# Substitutions in a minibinder directed at ClpS

The binder covered a mostly helical surface of ClpS, the ATP-dependent Clp protease adapter protein from Pseudomonadota. On this surface, hydrophobic methionine, leucine and phenylalanine side chains lay alongside several acidic ones.

Target sequence: MSTSSQNDLLLAPSAQKSDVAQPDLFEVVLHNDDYTTMDFVIEVICRFFYQTAEVAEKLMLKVHFEGSAVVGIFPRDIAETKARQVIAYAREKGHPLMCSIRPQ

Starting minibinder, 79 residues: GKVTLSDKKGFIIEVEGETFPISKFSKKKKKELKRVMKSILQKLPDLNLKRKKDGSIEFEFSEKDAKELKKLLKRLEKQ

Structure prediction before any mutation:
Amino acid sequence: MSTSSQNDLLLAPSAQKSDVAQPDLFEVVLHNDDYTTMDFVIEVICRFFYQTAEVAEKLMLKVHFEGSAVVGIFPRDIAETKARQVIAYAREKGHPLMCSIRPQ
Amino acid sequence: GKVTLSDKKGFIIEVEGETFPISKFSKKKKKELKRVMKSILQKLPDLNLKRKKDGSIEFEFSEKDAKELKKLLKRLEKQ
Repeated sequence: MSTSSQNDLLLAPSAQKSDVAQPDLFEVVLHNDDYTTMDFVIEVICRFFYQTAEVAEKLMLKVHFEGSAVVGIFPRDIAETKARQVIAYAREKGHPLMCSIRPQ
Repeated sequence: GKVTLSDKKGFIIEVEGETFPISKFSKKKKKELKRVMKSILQKLPDLNLKRKKDGSIEFEFSEKDAKELKKLLKRLEKQ
């Protein structure tokens, strides 16, 4: 069964010119909750978004006191992967931490 | 003035030695606290943070900001 012919667009590569190579960027956002610990939020930020401990501490405070914070900016596929990894890691460690993406 | 945040035994804010357990504050009280904390933290762009071994975070606030925070916490605690 060859359904790939009707779905040629599923595998079509993006045409990209060097002077217009600006992928759409997505913000990865961490969201506050009443149960995830400060240490775990800091760990997530360092581990998945490669921030220094000092930056991660400041971002964690923003998550806690402002409700959410942007922790990284990536092309869509990478941002989606990061968000999924964070959620999976959080659930593995017993935290309800939520992570989403949105267009910049 | 020294302000310490910890979450090992519920969320606690300590201001100059006085502790305030805030995990049981209502949503409205937490929103008011967050608004004041956001205002203070945004005025300290070069925040002097010290992360302690127990995972708590210690800051140095101005005397005025520490007094304002303590006054707010005492009021919210009594409501």

In the starting model, target F65 was contacted by binder L5 from the first strand and by K34, M37 and L41 from the first helix. Target M38 met binder L5, D7 and F11, with D7 also hydrogen bonding to its backbone. Binder F59 rested on target L61. Among the target's acidic residues, D34 and D39 formed salt bridges with binder K30 and R51, respectively, E57 lay against binder L49 and R51, and E66 against binder K38.

All structures and outcomes described here were computed, and none was measured. Each candidate was made from, and compared with, the best design so far, termed the baseline. Substitutions always refer to the binder.

## F59→N

F59→N made predicted binding much weaker. In the fifth strand, the phenylalanine had rested on target L61, whereas asparagine made no lasting contact with the target. Binder L5 and L41 picked up contacts with target L61, and binder I57 with target E57, but these did not compensate. A small polar amide was probably a poor fit for this hydrophobic setting. The starting design remained the baseline.

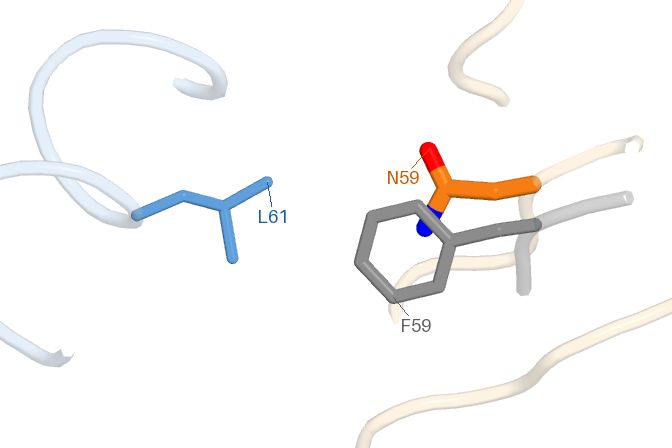
F59→N beside target L61, with the old side chain in gray, the new one in orange and the target in blue. The close-ups each come from a single predicted structure, whose polar contacts are dashed; the discussion ignores those that don't recur across predictions.

## S6→D/D7→K/K30→L

S6→D/D7→K/K30→L was predicted to give a much looser binder, and no reliable placement on the target emerged. In the baseline, binder S6 had grazed target M38, D7 had lain against target T37 and M38 while hydrogen bonding to the M38 backbone, and K30 had paired with target D34. Reversing the charge at position 7 and removing it at position 30 plausibly cost both polar interactions, although the substitutions were not tested separately. None was kept.

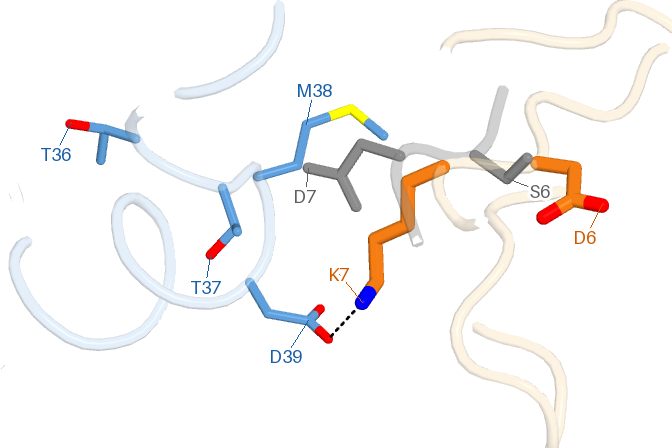
D7→K and S6→D with target T36, T37, M38 and D39.

## K34→L/K38→R/F59→Y

K34→L/K38→R/F59→Y was computed to be strongly detrimental to binding. Binder K34, K38 and F59 had contacted target F65, E66 and L61, respectively, but the candidate's position was too uncertain for new contacts to be assigned. Leucine lacks the reach of lysine, arginine has a bulkier tip, and tyrosine would bring a hydroxyl into hydrophobic surroundings. Any of these could have contributed, and the baseline was unchanged.

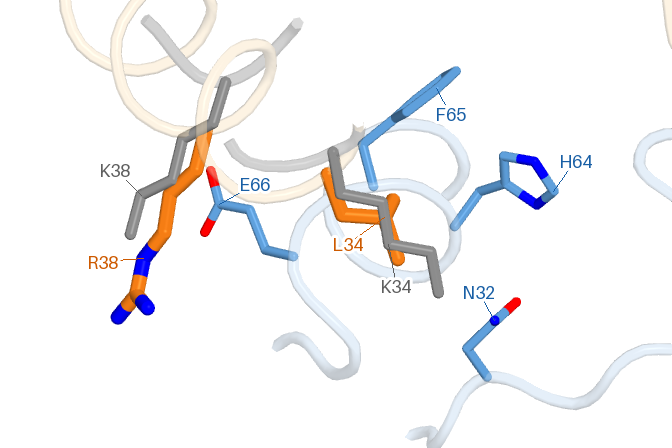
K34→L and K38→R with target N32, H64, F65 and E66.

## S6→T/K30→E/R51→Q

Set against the baseline, the S6→T/K30→E/R51→Q candidate was predicted to bind far more weakly. It could not be placed with confidence. Binder S6 had only brushed target M38, but K30 had formed a salt bridge with target D34, and R51 had formed one with target D39 while lying against I42 and E57. Replacing these positive charges with an acid and a neutral amide probably suited the acidic surface poorly, though the share of each was unresolved. The candidate was dropped.

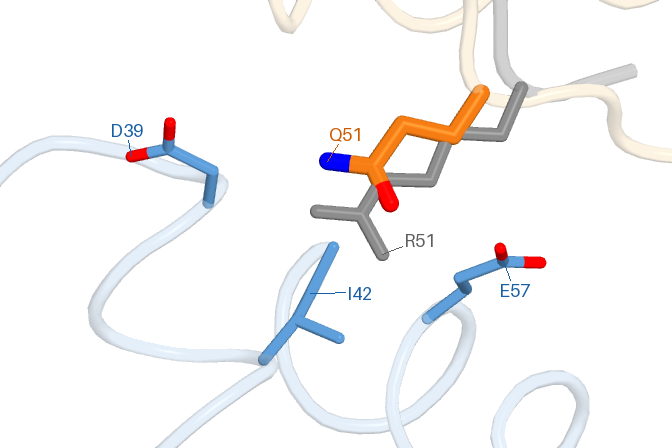
R51→Q with target D39, I42 and E57.

## E16→D/L33→Y/K78→N

E16→D/L33→Y/K78→N made modelled binding stronger. In the first helix, L33 had made no persistent target contact, whereas the larger tyrosine reached target F65. Binder positions 16, in a loop, and 78, in the second helix, stayed off the interface. Added aromatic packing on target F65 was the most direct explanation, although the tyrosine was not tested alone. All three substitutions entered the baseline.

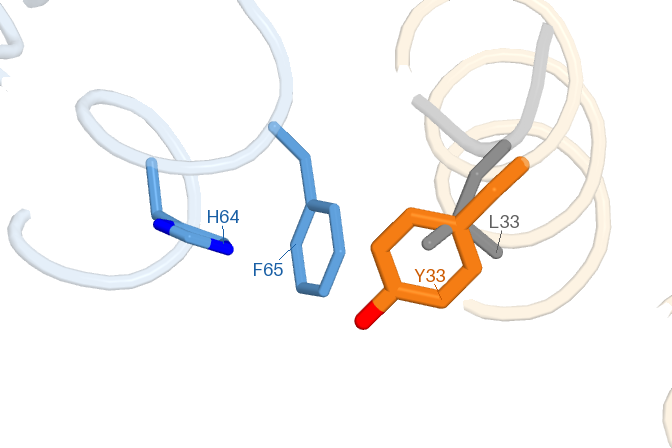
L33→Y with target H64 and F65.

## F59→L

F59→L was expected to make the design a tighter binder than the baseline. Leucine only grazed target L61, on which phenylalanine had rested, so direct contact did not explain the gain. Taken with the asparagine result, this suggested that position 59 needed hydrophobic character but not an aromatic ring, and that a smaller nonpolar group might let neighbouring side chains settle better. The substitution was carried forward.

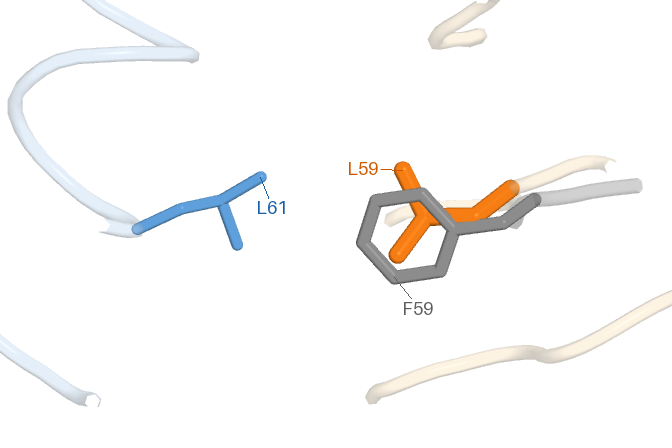
F59→L beside target L61.

## S39→K

S39→K was predicted to be roughly neutral for binding. Neither serine nor lysine at this first-helix position held a contact with the target. An extra positive charge apparently offered little without an acidic partner in reach, and serine was retained.

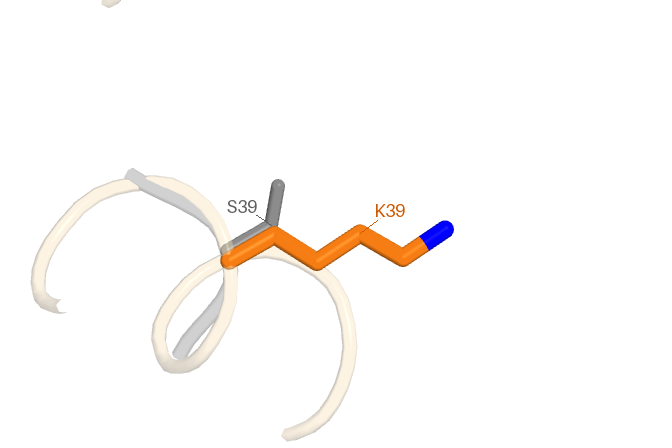
S39→K, with no target residue near enough to be drawn.

## K8→G/Q42→K/F61→L

Compared with the baseline, the K8→G/Q42→K/F61→L candidate bound more weakly in the prediction. Binder positions 8 and 61 had no stable target contact before or after, and position 42 brushed target E66 as either glutamine or lysine. The contacts therefore left the decline unexplained. Shrinking binder F61 in the fifth strand might have disturbed the binder's own packing. The set was not adopted.

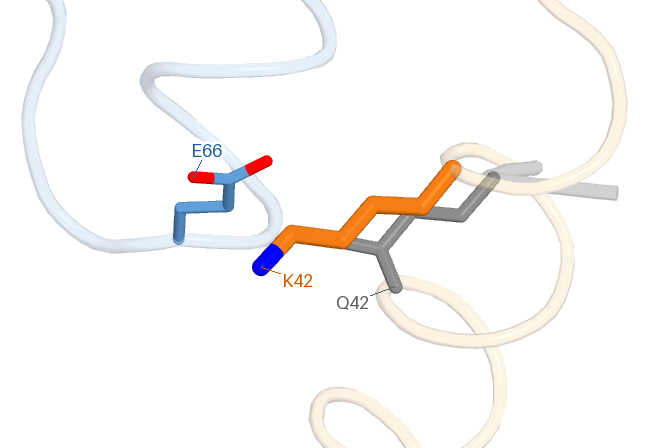
Q42→K beside target E66.

## T4→I/K8→G/I13→V/K52→H

T4→I/K8→G/I13→V/K52→H strengthened predicted binding. None of these positions, three in strands and one in a loop, engaged the target steadily in either form, and binder K34 lost its packing against target H64. The benefit was thus presumably indirect, perhaps arising from strand packing or loop geometry. Because K8→G also appeared in the preceding candidate, it did not by itself determine the direction of the outcome. All four substitutions joined the baseline.

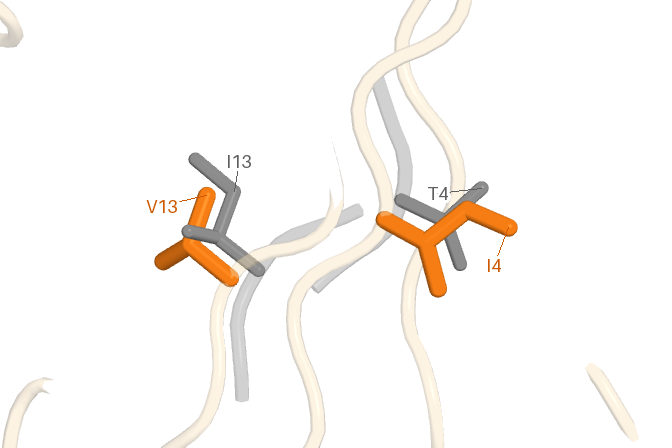
T4→I and I13→V, with no target residue near enough to be drawn.

## M37→L

M37→L was modelled as producing a much looser binder. Methionine had reached from the first helix to target F65, and leucine kept no regular target contact. Packing was also lost elsewhere, between binder D7 and target M38, binder R51 and target E57, and binder I57 and target M60. Hydrophobicity alone was insufficient here: the long, flexible, unbranched methionine probably helped seat the wider interface. It was retained.

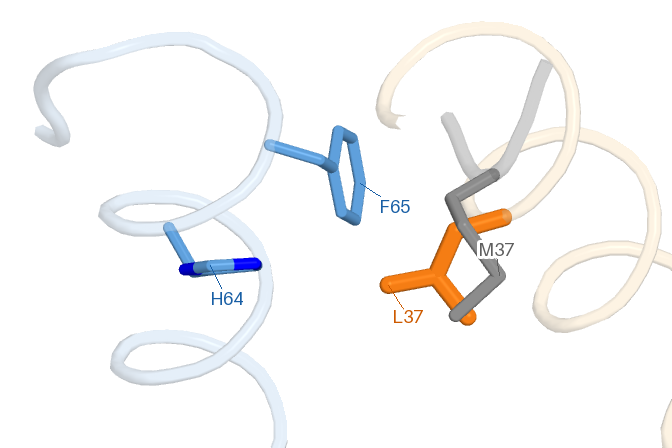
M37→L with target H64 and F65.

## Q42→K

Q42→K alone was computed to be about neutral for binding. Both side chains made only glancing contact with target E66, so the opposite charges did not yield a salt bridge. This hinted that F61→L had been the liability in K8→G/Q42→K/F61→L, although the baseline had since changed and that substitution was never isolated. Glutamine stayed.

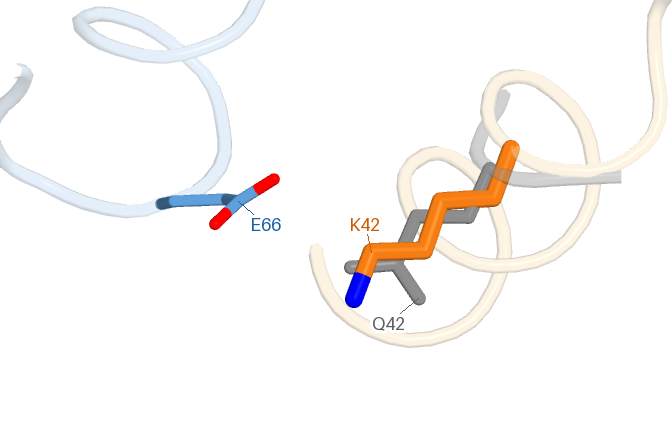
Q42→K and the neighbouring target E66.

## D16→E/Y33→L/N48→K/L59→F

Relative to the baseline, the D16→E/Y33→L/N48→K/L59→F candidate was expected to bind far more weakly. Binder position 33 lost its contact with target F65, the restored F59 again rested on target L61, and loop positions 16 and 48 remained out of contact. Binder F11 also left target M38, and binder K34 lost a hydrogen bond to the backbone of target H64. Three of these substitutions undid accepted changes, so the result was consistent with a preference for Y33 and L59 without separating their effects. The baseline stood.

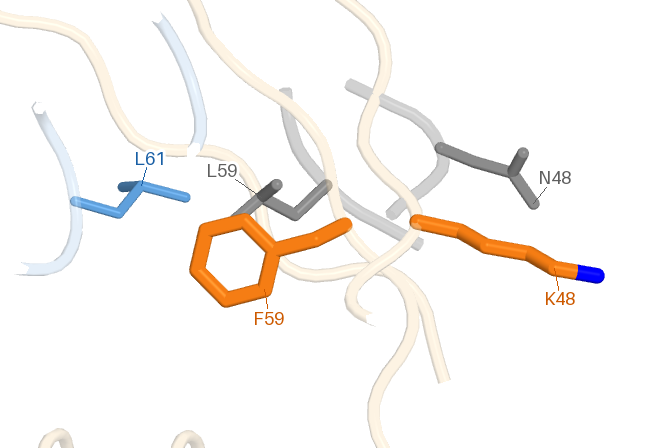
L59→F and N48→K with target L61.

## L5→M/L41→N/L49→A/R51→Y

L5→M/L41→N/L49→A/R51→Y made computed binding much weaker and left no dependable bound arrangement. In the baseline, binder L5 had contacted target M38 and F65, L41 had contacted target F65, and L49 had spanned target E57 and L61. Binder R51 had supplied the salt bridge to target D39. A polar group at 41, a short side chain at 49 and the loss of charge at 51 probably weakened several parts of the interface at once. The candidate was discarded.

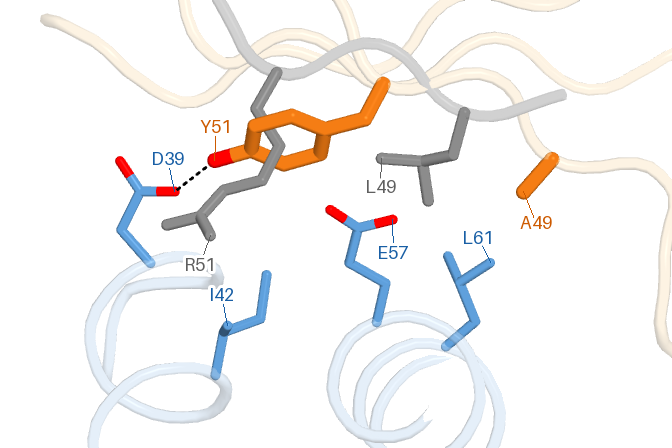
R51→Y and L49→A with target D39, I42, E57 and L61.

## S6→L/M37→I/L47→W/G55→K

S6→L/M37→I/L47→W/G55→K was predicted to yield a far looser binder. Binder L47, in a loop, had lain against target K58 and L61, whereas tryptophan met target E54 instead. Isoleucine at 37 still contacted target F65, and position 55 still grazed target M38 and D39. Position 6 lost its light contact with target M38, and binder D7 lost its hold on target T37 and M38, although binder G8 gained a backbone hydrogen bond to M38. The bulkier side chains may have shifted the binder, but no single cause was isolated. None was carried forward.

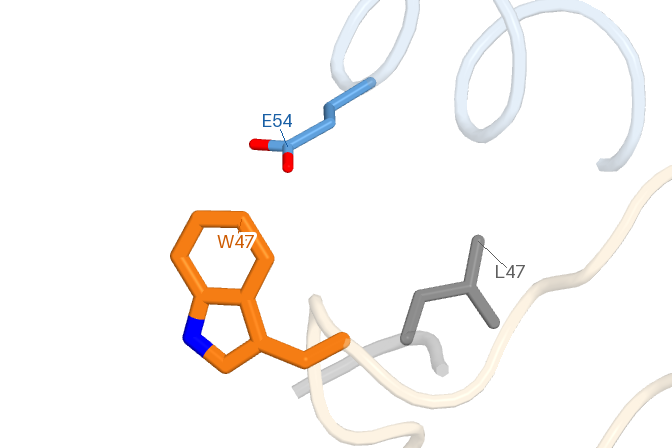
L47→W beside target E54, with the old binder laid onto the new pose.

## F11→L/L47→M/G55→Y

F11→L/L47→M/G55→Y was, by prediction, highly detrimental to binding. Binder F11 had bridged target M38 and H64, while leucine only skimmed H64. Methionine at 47 merely brushed target K58, where leucine had engaged both K58 and L61. Tyrosine at 55 gained packing against target D39, and the backbone of binder P45 gained a hydrogen bond to target K58, but binder K34 lost its bond to target H64. The new contacts apparently could not replace those given up, and the baseline was kept.

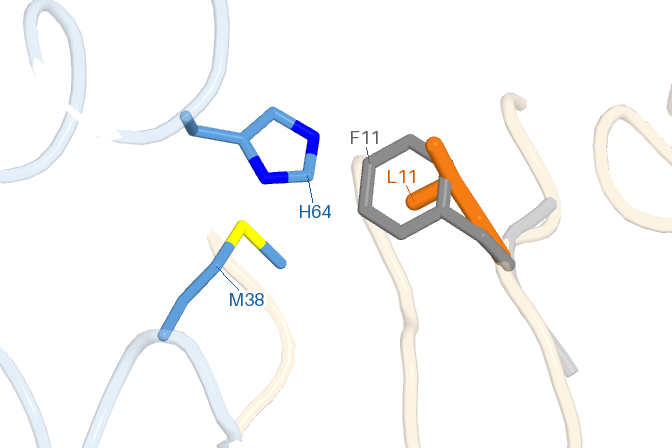
F11→L with target M38 and H64.

## Q42→K/L44→E/N48→E

The Q42→K/L44→E/N48→E candidate and the baseline were predicted to bind about equally. Position 42 again only grazed target E66, and binder loop positions 44 and 48 made no sustained target contact before or after. Binder L47 lost its packing against target K58 without an evident net cost. The added acids were probably tolerated because they stayed off the interface. The set was not adopted.

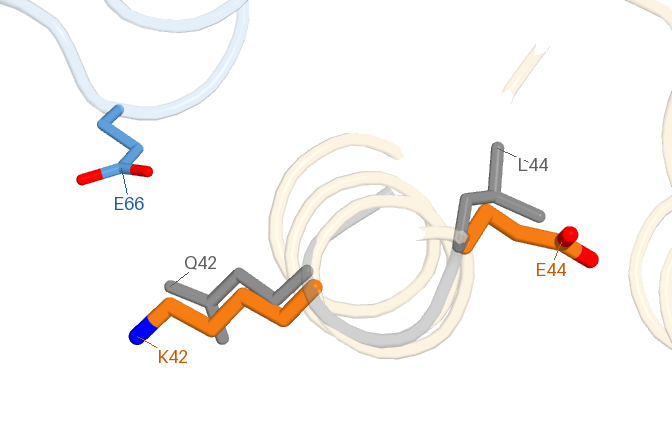
Q42→K and L44→E with target E66.

## The final design

The best design was the baseline reached with T4→I/K8→G/I13→V/K52→H, which also carried E16→D/L33→Y/K78→N and F59→L. It was predicted to bind far better than the starting design, and its interface was modelled with confidence.

Final sequence: GKVILSDGKGFIVEVDGETFPISKFSKKKKKEYKRVMKSILQKLPDLNLKRHKDGSIELEFSEKDAKELKKLLKRLENQ

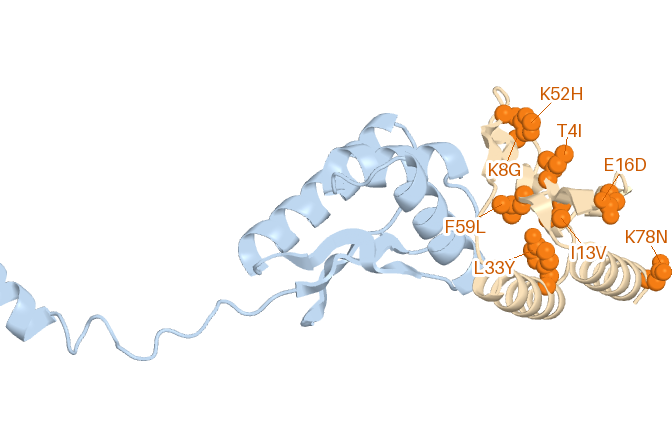
The whole final complex, with the target in pale blue, the binder in pale orange and the side chains that differ from the start as orange spheres.

## What the predictions favoured against ClpS

The predictions favoured a binder that surrounded target F65 with nonpolar surface, supplied by L5, Y33, M37, L41 and the long side chain of K34. Methionine was strongly preferred to leucine at 37, while the support for tyrosine at 33 came from combined substitutions. Binder F11 laid an aromatic ring across target M38 and H64, and binder I57 met target M38 and M60. Near target L61, the favoured design had leucines at 47, 49 and 59, and at 59 leucine did better than phenylalanine despite making less contact.

Polar interactions complemented this packing. Binder R51 paired with target D39, and binder D7 and K34 hydrogen bonded to the backbones of target M38 and H64, respectively. Every candidate that replaced one of these residues, or binder K30, fared much worse, though always alongside other substitutions.

The predictions argued most directly against asparagine at 59 and leucine at 37. They also disfavoured combinations that removed positive charges facing the target's acids, shrank F11, or replaced L47 while enlarging G55. Adding charge at binder positions 39 or 42, which had little or no target contact, brought no predicted gain.